Side-chain replacements in a nanobody against FlgB

The target was FlgB from Gammaproteobacteria, a rod protein of the bacterial flagellar basal body. The site comprised two helical stretches and a short loop following the first.

Target sequence: MIEDIGGITSKLVSLALDVASQRQQVIANNIANAQTANFAPQRVRFETLLDDVLTHSVQPNDEEPMAERLGRIRERLQAGELIEASGDNEVKLDLEMARLAENVLRYRALLEGMSKRGSVIKLAITEGK

Starting nanobody sequence: QVQLQESGGGLVQAGGSLRLSCAASGSTFTFNIMGWYRQAPGKQRELVAVIVGPNTYVADSVKGRFTISRDNAKNTVYLQMDSLRPEDTAVYYCNAIRMGRNPEMYWGQGTQVTVSS

Structure prediction before any mutation:
Amino acid sequence: MIEDIGGITSKLVSLALDVASQRQQVIANNIANAQTANFAPQRVRFETLLDDVLTHSVQPNDEEPMAERLGRIRERLQAGELIEASGDNEVKLDLEMARLAENVLRYRALLEGMSKRGSVIKLAITEGK
Amino acid sequence: QVQLQESGGGLVQAGGSLRLSCAASGSTFTFNIMGWYRQAPGKQRELVAVIVGPNTYVADSVKGRFTISRDNAKNTVYLQMDSLRPEDTAVYYCNAIRMGRNPEMYWGQGTQVTVSS
Repeated sequence: MIEDIGGITSKLVSLALDVASQRQQVIANNIANAQTANFAPQRVRFETLLDDVLTHSVQPNDEEPMAERLGRIRERLQAGELIEASGDNEVKLDLEMARLAENVLRYRALLEGMSKRGSVIKLAITEGK
Repeated sequence: QVQLQESGGGLVQAGGSLRLSCAASGSTFTFNIMGWYRQAPGKQRELVAVIVGPNTYVADSVKGRFTISRDNAKNTVYLQMDSLRPEDTAVYYCNAIRMGRNPEMYWGQGTQVTVSS
């Protein structure tokens, strides 16, 4: 029996941290392969999925709890299904380094904001738009 | 507390060379990624060179003139700058990134490099 104790805030923050951790690895792998022939850089897709969850939860006649929708995103993340080709045909090292820096800052903001739950959720939603 | 300290900057004539050093203190762990950025007056900070594990990369604007290296035993990264040009004038910043469950990014205070014509 899965209980919704801990609220949606806790589940969203935990998911956002897991996404940021996977992004760290994907970006690091892109950087490590900057000179690898025929390497296509990858990315982690999350924000459109999160937006779908948030937008869908305000629709009439939808009775599925948001916690179950977030759980499906987590399952897809754990299965590696959120990793996709970035669309670039080569690694652009300066852009990958900038994306890594942004991701480190986001990860640390999420960690720091665990004691300030309301602010962390607001940050995650705003950055996703 | 991890701190990065750059050294080796200064004034040099065009065509000259400088070697920058950046020593990391306050940690015994090896950083996954270390690199050099520069910022000229009125411009954005830009990546100059990075070392990731055994691999090194340099920006196109300095390829063939600059070389990055590291000494893991001293927890130090170096930037060898040859054939310096006036457009290389900037503050040069050391950067280091720790990966893993508690990722963190560190910056040095910067060292001025001035290349006179």

All structures and outcomes here were predicted by computation, and none was measured. Residues are numbered sequentially along each chain, without an antibody numbering scheme. Each variant was made from, and compared with, the best design so far, called the template.

1. The replacements G53N and N55K, both in CDR2, were together predicted to bring a gain in binding. Binder Asn55 had only grazed target Ala32, whereas Lys55 formed a hydrogen bond to its backbone, perhaps helped by its longer reach. Position 53 made no steady contact before or after. Neither replacement was tested alone, and both entered the template.

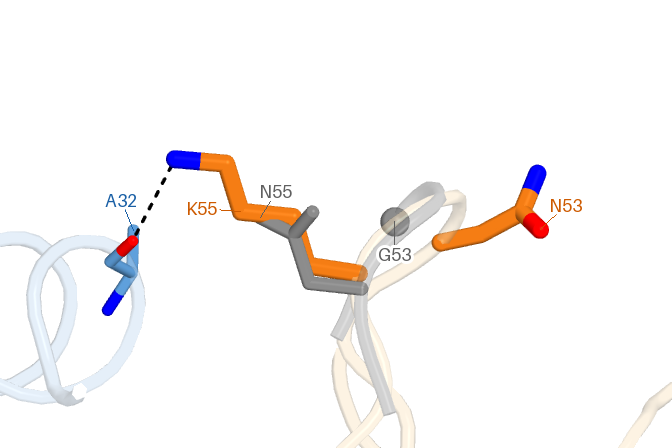
N55K and G53N are shown with target Ala32, with old side chains in gray, new ones in orange and target residues in blue. In every panel, a dashed line is a polar contact in that particular model; the text counts only contacts that most of the models share.

2. The M99L variant, altered in CDR3, was predicted to bind more tightly than the template. Binder Met99 had rested against target Gln24 and Ala28, while Leu99 lay against Gln24 and Leu100. Binder Pro103 also gained a backbone hydrogen bond to target Arg108. The less flexible leucine may have seated the loop better against the nonpolar surface, and it was carried forward.

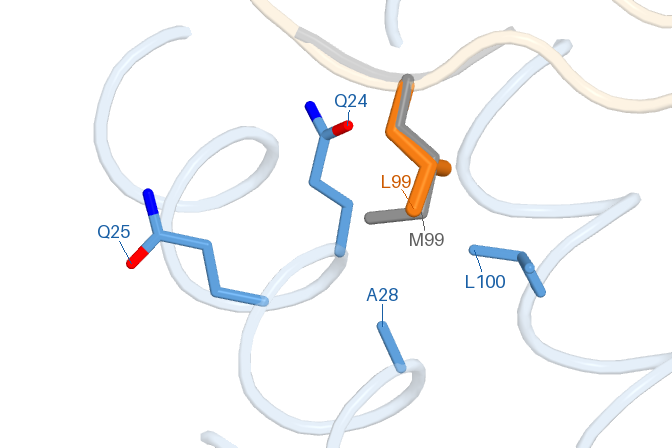
M99L is shown with target Gln24, Gln25, Ala28 and Leu100.

3. According to the prediction, the variant with N32D in CDR1 and Y57Q in CDR2 bound about as well as the template. Binder position 32 remained without steady contact. Gln57 kept the tyrosine's hydrogen bonds to the backbone of target Ile31 and Ala32 and added one to Gln35, although binder Lys55 lost its bond. An aromatic ring thus seemed dispensable here. The template was unchanged.

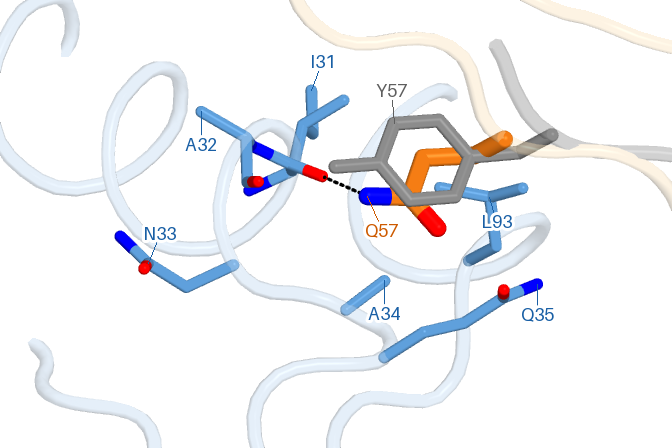
Y57Q is shown with target Ile31 through Gln35 and Leu93.

4. The CDR3 pair I97L and L99M was predicted to weaken binding greatly and was discarded. Binder Leu97 still met target Leu100, but Met99 shifted from Leu100 back to Ala28, and binder Arg98 came near the like-charged target Arg108. The loss exceeded the earlier gain at position 99, suggesting that the altered branching at 97 or the charge repulsion also mattered.

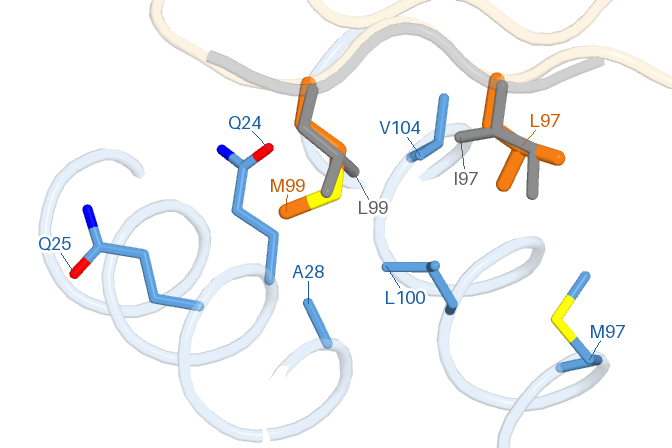
L99M and I97L are shown with target Gln24, Ala28, Met97, Leu100 and Val104.

5. For N95D with R101N, both in CDR3, the computed outcome was a large loss, and the template stood. Binder Asn95 had only brushed target Met97, as Arg101 had Tyr107 and Leu111. The variant could not be placed reliably on the target. A charge beside nonpolar Met97 may have been costly, but such faint contacts explained little.

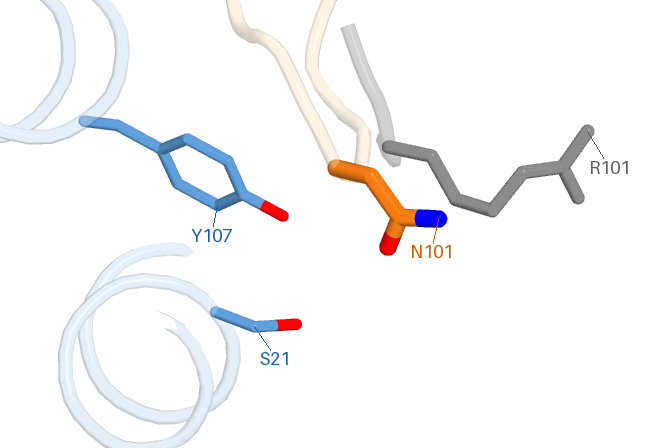
R101N, laid onto the template's pose, is shown with target Ser21 and Tyr107.

6. The variant carrying Y57W and the CDR3 replacement P103E was predicted to bind far less tightly and was dropped. Binder Tyr57 had fitted against the target's loop and Leu93, and Pro103 against Val104 and Tyr107. No dependable binding position emerged. Either the larger ring at 57 or a charge beside those largely nonpolar side chains could have been responsible.

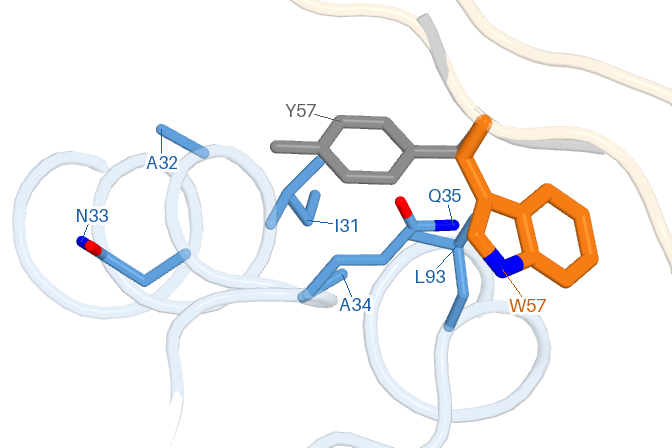
Y57W, laid onto the template's pose, is shown with target Ile31 through Gln35 and Leu93.

7. In the prediction, P103Y with M105Y bound far worse than the template, which was kept. These CDR3 positions had lain against the target's second helical stretch, Pro103 at Val104 and Tyr107 and Met105 at Ala101. The variant's placement was uncertain. The aromatic rings may have needed more room than this surface allowed, though their effects were not separated.

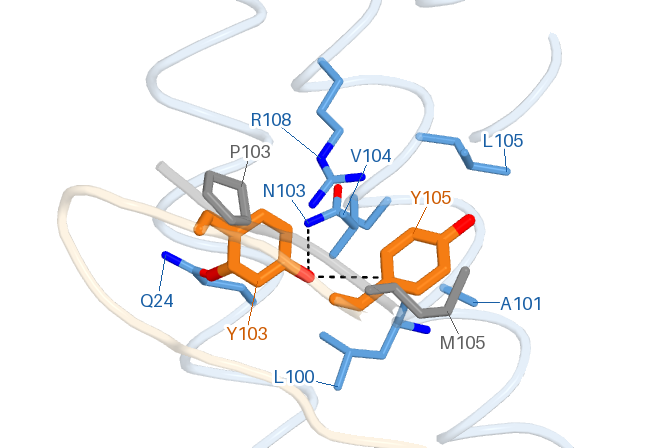
P103Y and M105Y are shown with target Leu100, Ala101, Val104 and Arg108.

8. M105L alone was predicted to leave binding essentially unchanged. Binder Leu105 covered target Ala101 just as methionine had, so a nonpolar side chain of similar size appeared sufficient. The template retained Met105.

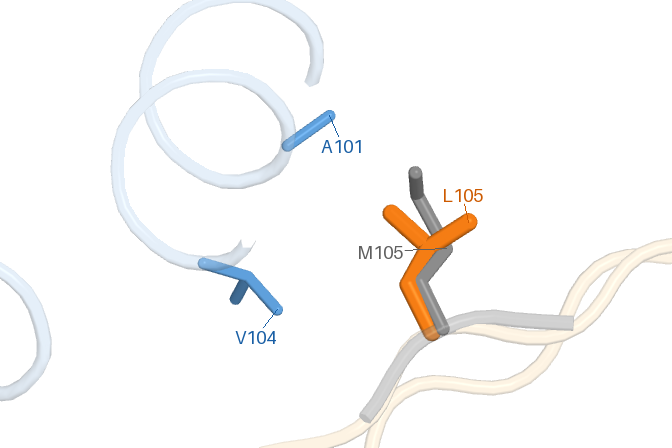
M105L is shown with target Ala101 and Val104.

9. Y57N with P103A amounted to neither gain nor loss in predicted binding, and neither was adopted. Binder Asn57 kept the hydrogen bond to the backbone of target Ile31 but not Ala32, while Ala103 retained only the contact with Val104. Binder Tyr37 and Leu47, in the framework, gained contact with target Met97, which may have helped offset these losses.

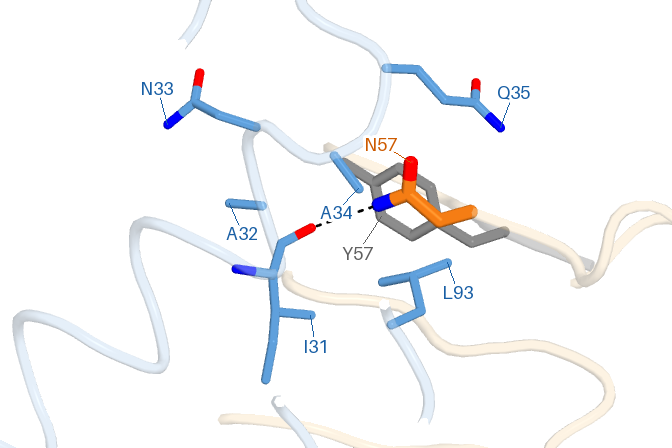
Y57N is shown with target Ile31 through Gln35 and Leu93.

10. The variant combining I33M in CDR1 with K55W was expected to bind much less tightly than the template and was set aside. Binder Ile33 had touched target Met97, and Lys55 had bonded to the backbone of Ala32. The new complex could not be modelled with confidence. A longer chain at 33 or a bulky ring at 55 may have disturbed the fit.

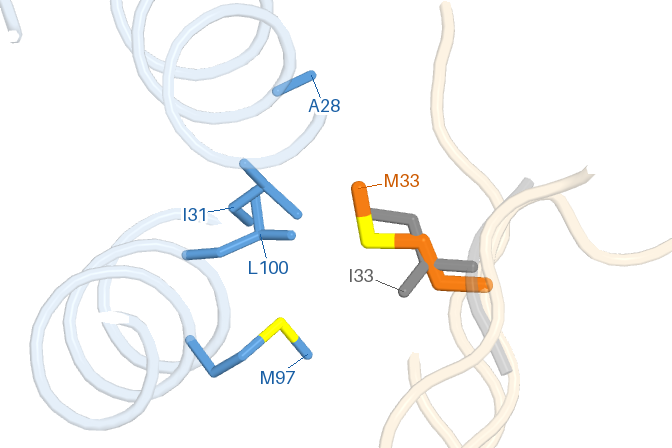
I33M is shown with target Ala28, Ile31, Met97 and Leu100.

11. According to the model, the I97R variant bound far worse than the template and was not kept. Binder Ile97 had rested on target Leu100, and with arginine no reliable arrangement was found. A long, charged side chain probably could not be accommodated on this hydrophobic patch without a costly loss of hydration.

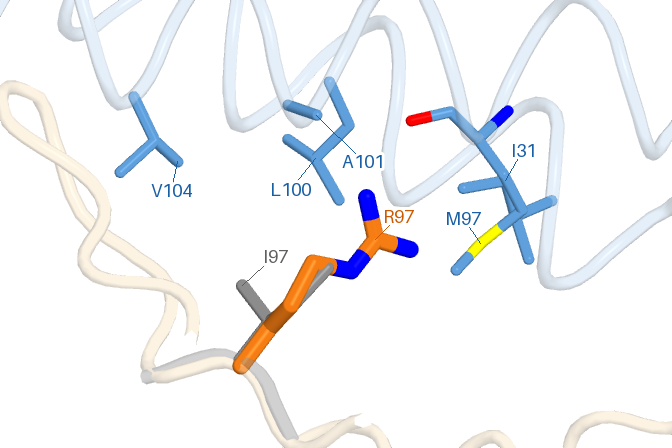
I97R, laid onto the template's pose, is shown with target Ile31, Met97, Leu100, Ala101 and Val104.

12. I33V with Y57N was predicted to strengthen binding. Binder Val33 touched target Leu100 as well as Met97. Asn57 formed hydrogen bonds to the backbone of target Ile31 and Gln35, having given up the tyrosine's bond to Ala32. Binder Val50 and Val52 gained contact with target Ile31, and Val52 with Ala32, although Lys55 lost its hydrogen bond. The smaller side chains may have let the surfaces settle closer. Neither was tested alone, and the pair entered the template.

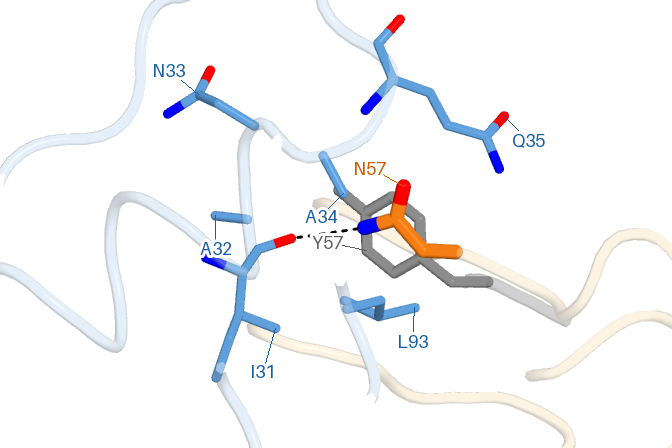
Y57N is shown with target Ile31 through Gln35 and Leu93.

13. The computed result for N95W with L99Y was a large loss, and the template was retained. Binder Trp95 made fuller contact with target Met97, while Tyr99 exchanged Leu100 for Ala28. Elsewhere, binder Val33 left target Met97, Pro103 left Val104, and Gly100 lost its backbone hydrogen bond to Gln24. The added bulk seemed to have displaced neighboring contacts.

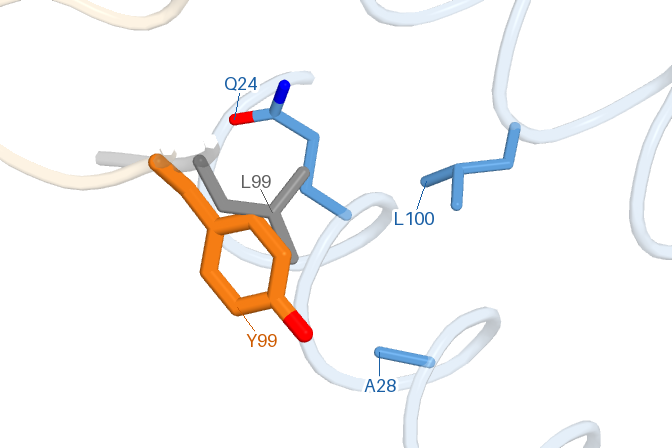
L99Y is shown with target Gln24, Ala28 and Leu100.

14. The I97N variant was predicted to bind less tightly than the template and was rejected. Binder Asn97 still touched target Leu100, but Leu99 no longer did, and Pro103 lost its contact with Val104 and its bond to Arg108. A polar amide was probably a poor substitute for isoleucine in supporting CDR3 on this nonpolar surface.

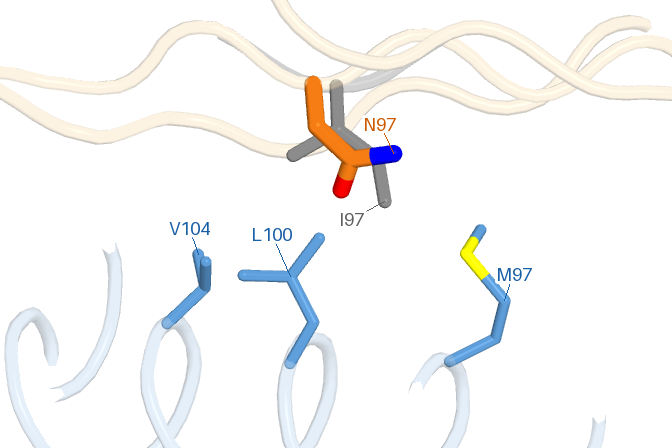
I97N is shown with target Met97, Leu100 and Val104.

15. In the prediction, V58L in CDR2 with L99Y bound worse than the template, so neither was kept. Binder position 58 only skimmed target Gln35 in either form. Tyr99 again traded target Leu100 for Ala28, and the salt bridge between binder Glu104 and target Arg108 disappeared. Tyrosine was the likelier cause, though it was not isolated.

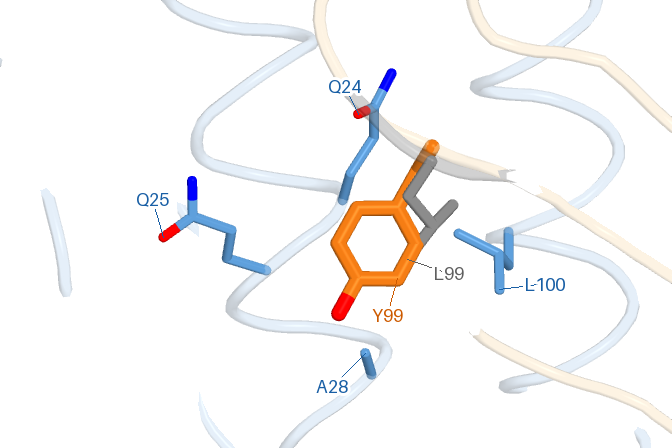
L99Y is shown with target Gln24, Gln25, Ala28 and Leu100.

16. N57Y with R101N was predicted to weaken binding, leaving the template in place. Binder Tyr57 and Lys55 recovered their hydrogen bonds to the backbone of target Ala32, and the backbone of Asn101 bonded to Tyr107. However, binder Val33 lost target Leu100, Val50 lost Ile31, and Val52 lost Ala32. Close nonpolar contact may have mattered more than the added bonds.

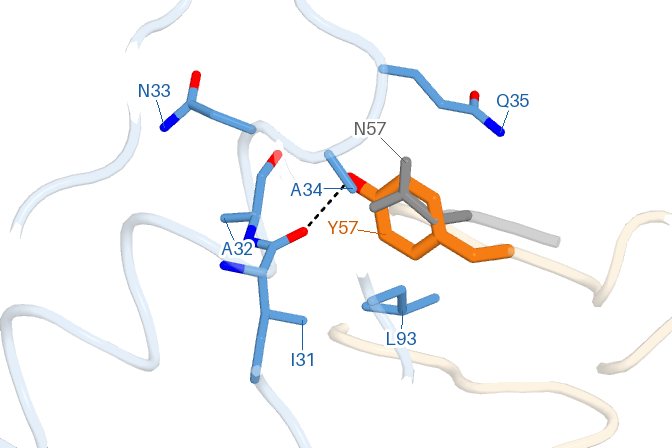
N57Y is shown with target Ile31 through Gln35 and Leu93.

17. For V50R in CDR2 with R101Y, the modelled outcome was a large loss, and both were discarded. Binder Val50 had nestled among target Ile31, Leu93 and Met97, whereas Arg101 had been peripheral. The variant could not be positioned with confidence. Forcing arginine into that hydrophobic cluster was a plausible cause, although Tyr101 may have contributed.

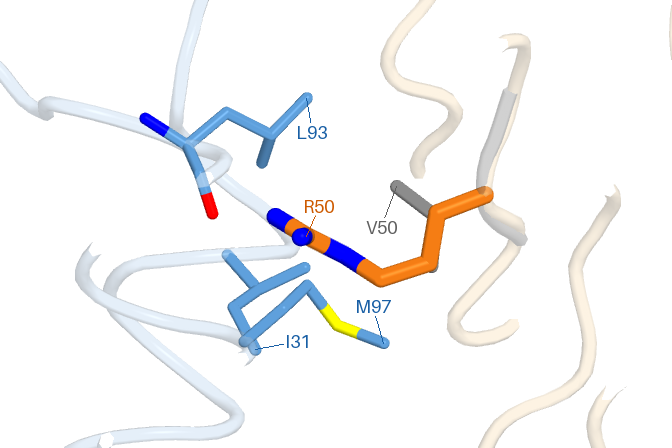
V50R, laid onto the template's pose, is shown with target Ile31, Leu93 and Met97.

18. The variant with L99I and P103S was predicted to bind about as tightly as the template and was not adopted. Binder Ile99 touched target Gln24 and Gln25 but left Leu100. Ser103 stayed against Val104 and gave up Tyr107 and Arg108, while its new hydrogen bond to Gln24 perhaps compensated.

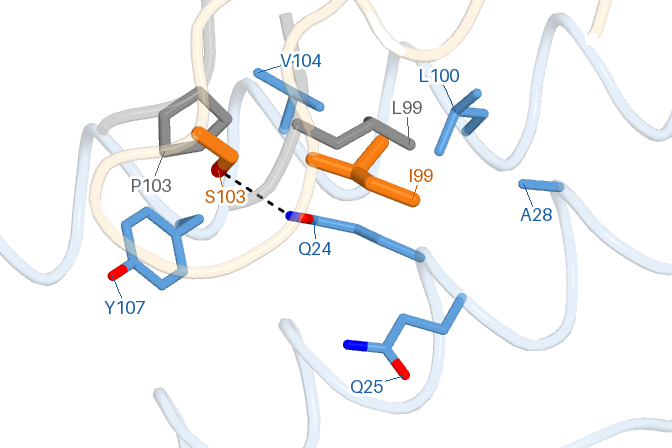
P103S and L99I are shown with target Gln24, Gln25, Leu100, Val104 and Tyr107.

The best design was variant 12, which carried I33V, G53N, N55K, Y57N and M99L. It was predicted to bind far better than the starting nanobody, with a confidently modelled interface.

Final nanobody sequence: QVQLQESGGGLVQAGGSLRLSCAASGSTFTFNVMGWYRQAPGKQRELVAVIVNPKTNVADSVKGRFTISRDNAKNTVYLQMDSLRPEDTAVYYCNAIRLGRNPEMYWGQGTQVTVSS

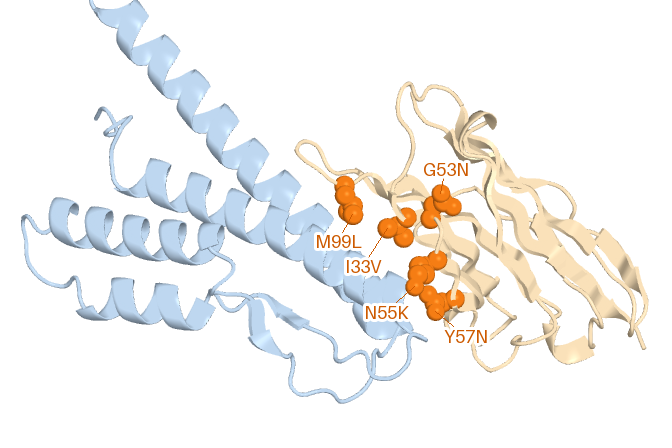
The whole final complex is shown with the target in pale blue, the binder in pale orange and the side chains that differ from the start as orange spheres.

The predictions favored covering the target's hydrophobic patch of Ile31, Leu93, Met97 and Leu100 with modest aliphatic side chains, namely binder Val33, Leu47, Val50, Val52, Ile97 and Leu99. At the target's loop, they favored a hydrogen-bonding side chain at binder position 57, with asparagine serving best alongside Val33 and with Lys55 resting nearby on target Ala32.

Along CDR3, the favored design joined the backbone of binder Gly100 to target Gln24 and paired Glu104 with target Arg108. Small residues were tolerated at binder position 103, facing target Val104, and methionine or leucine at 105, facing Ala101.

The predictions argued against polar or charged residues at binder position 97. Less directly, because these replacements came in pairs, they disfavored added charge at 50, 95 and 103, and large aromatic rings at 55, 95, 99, 103 and 105.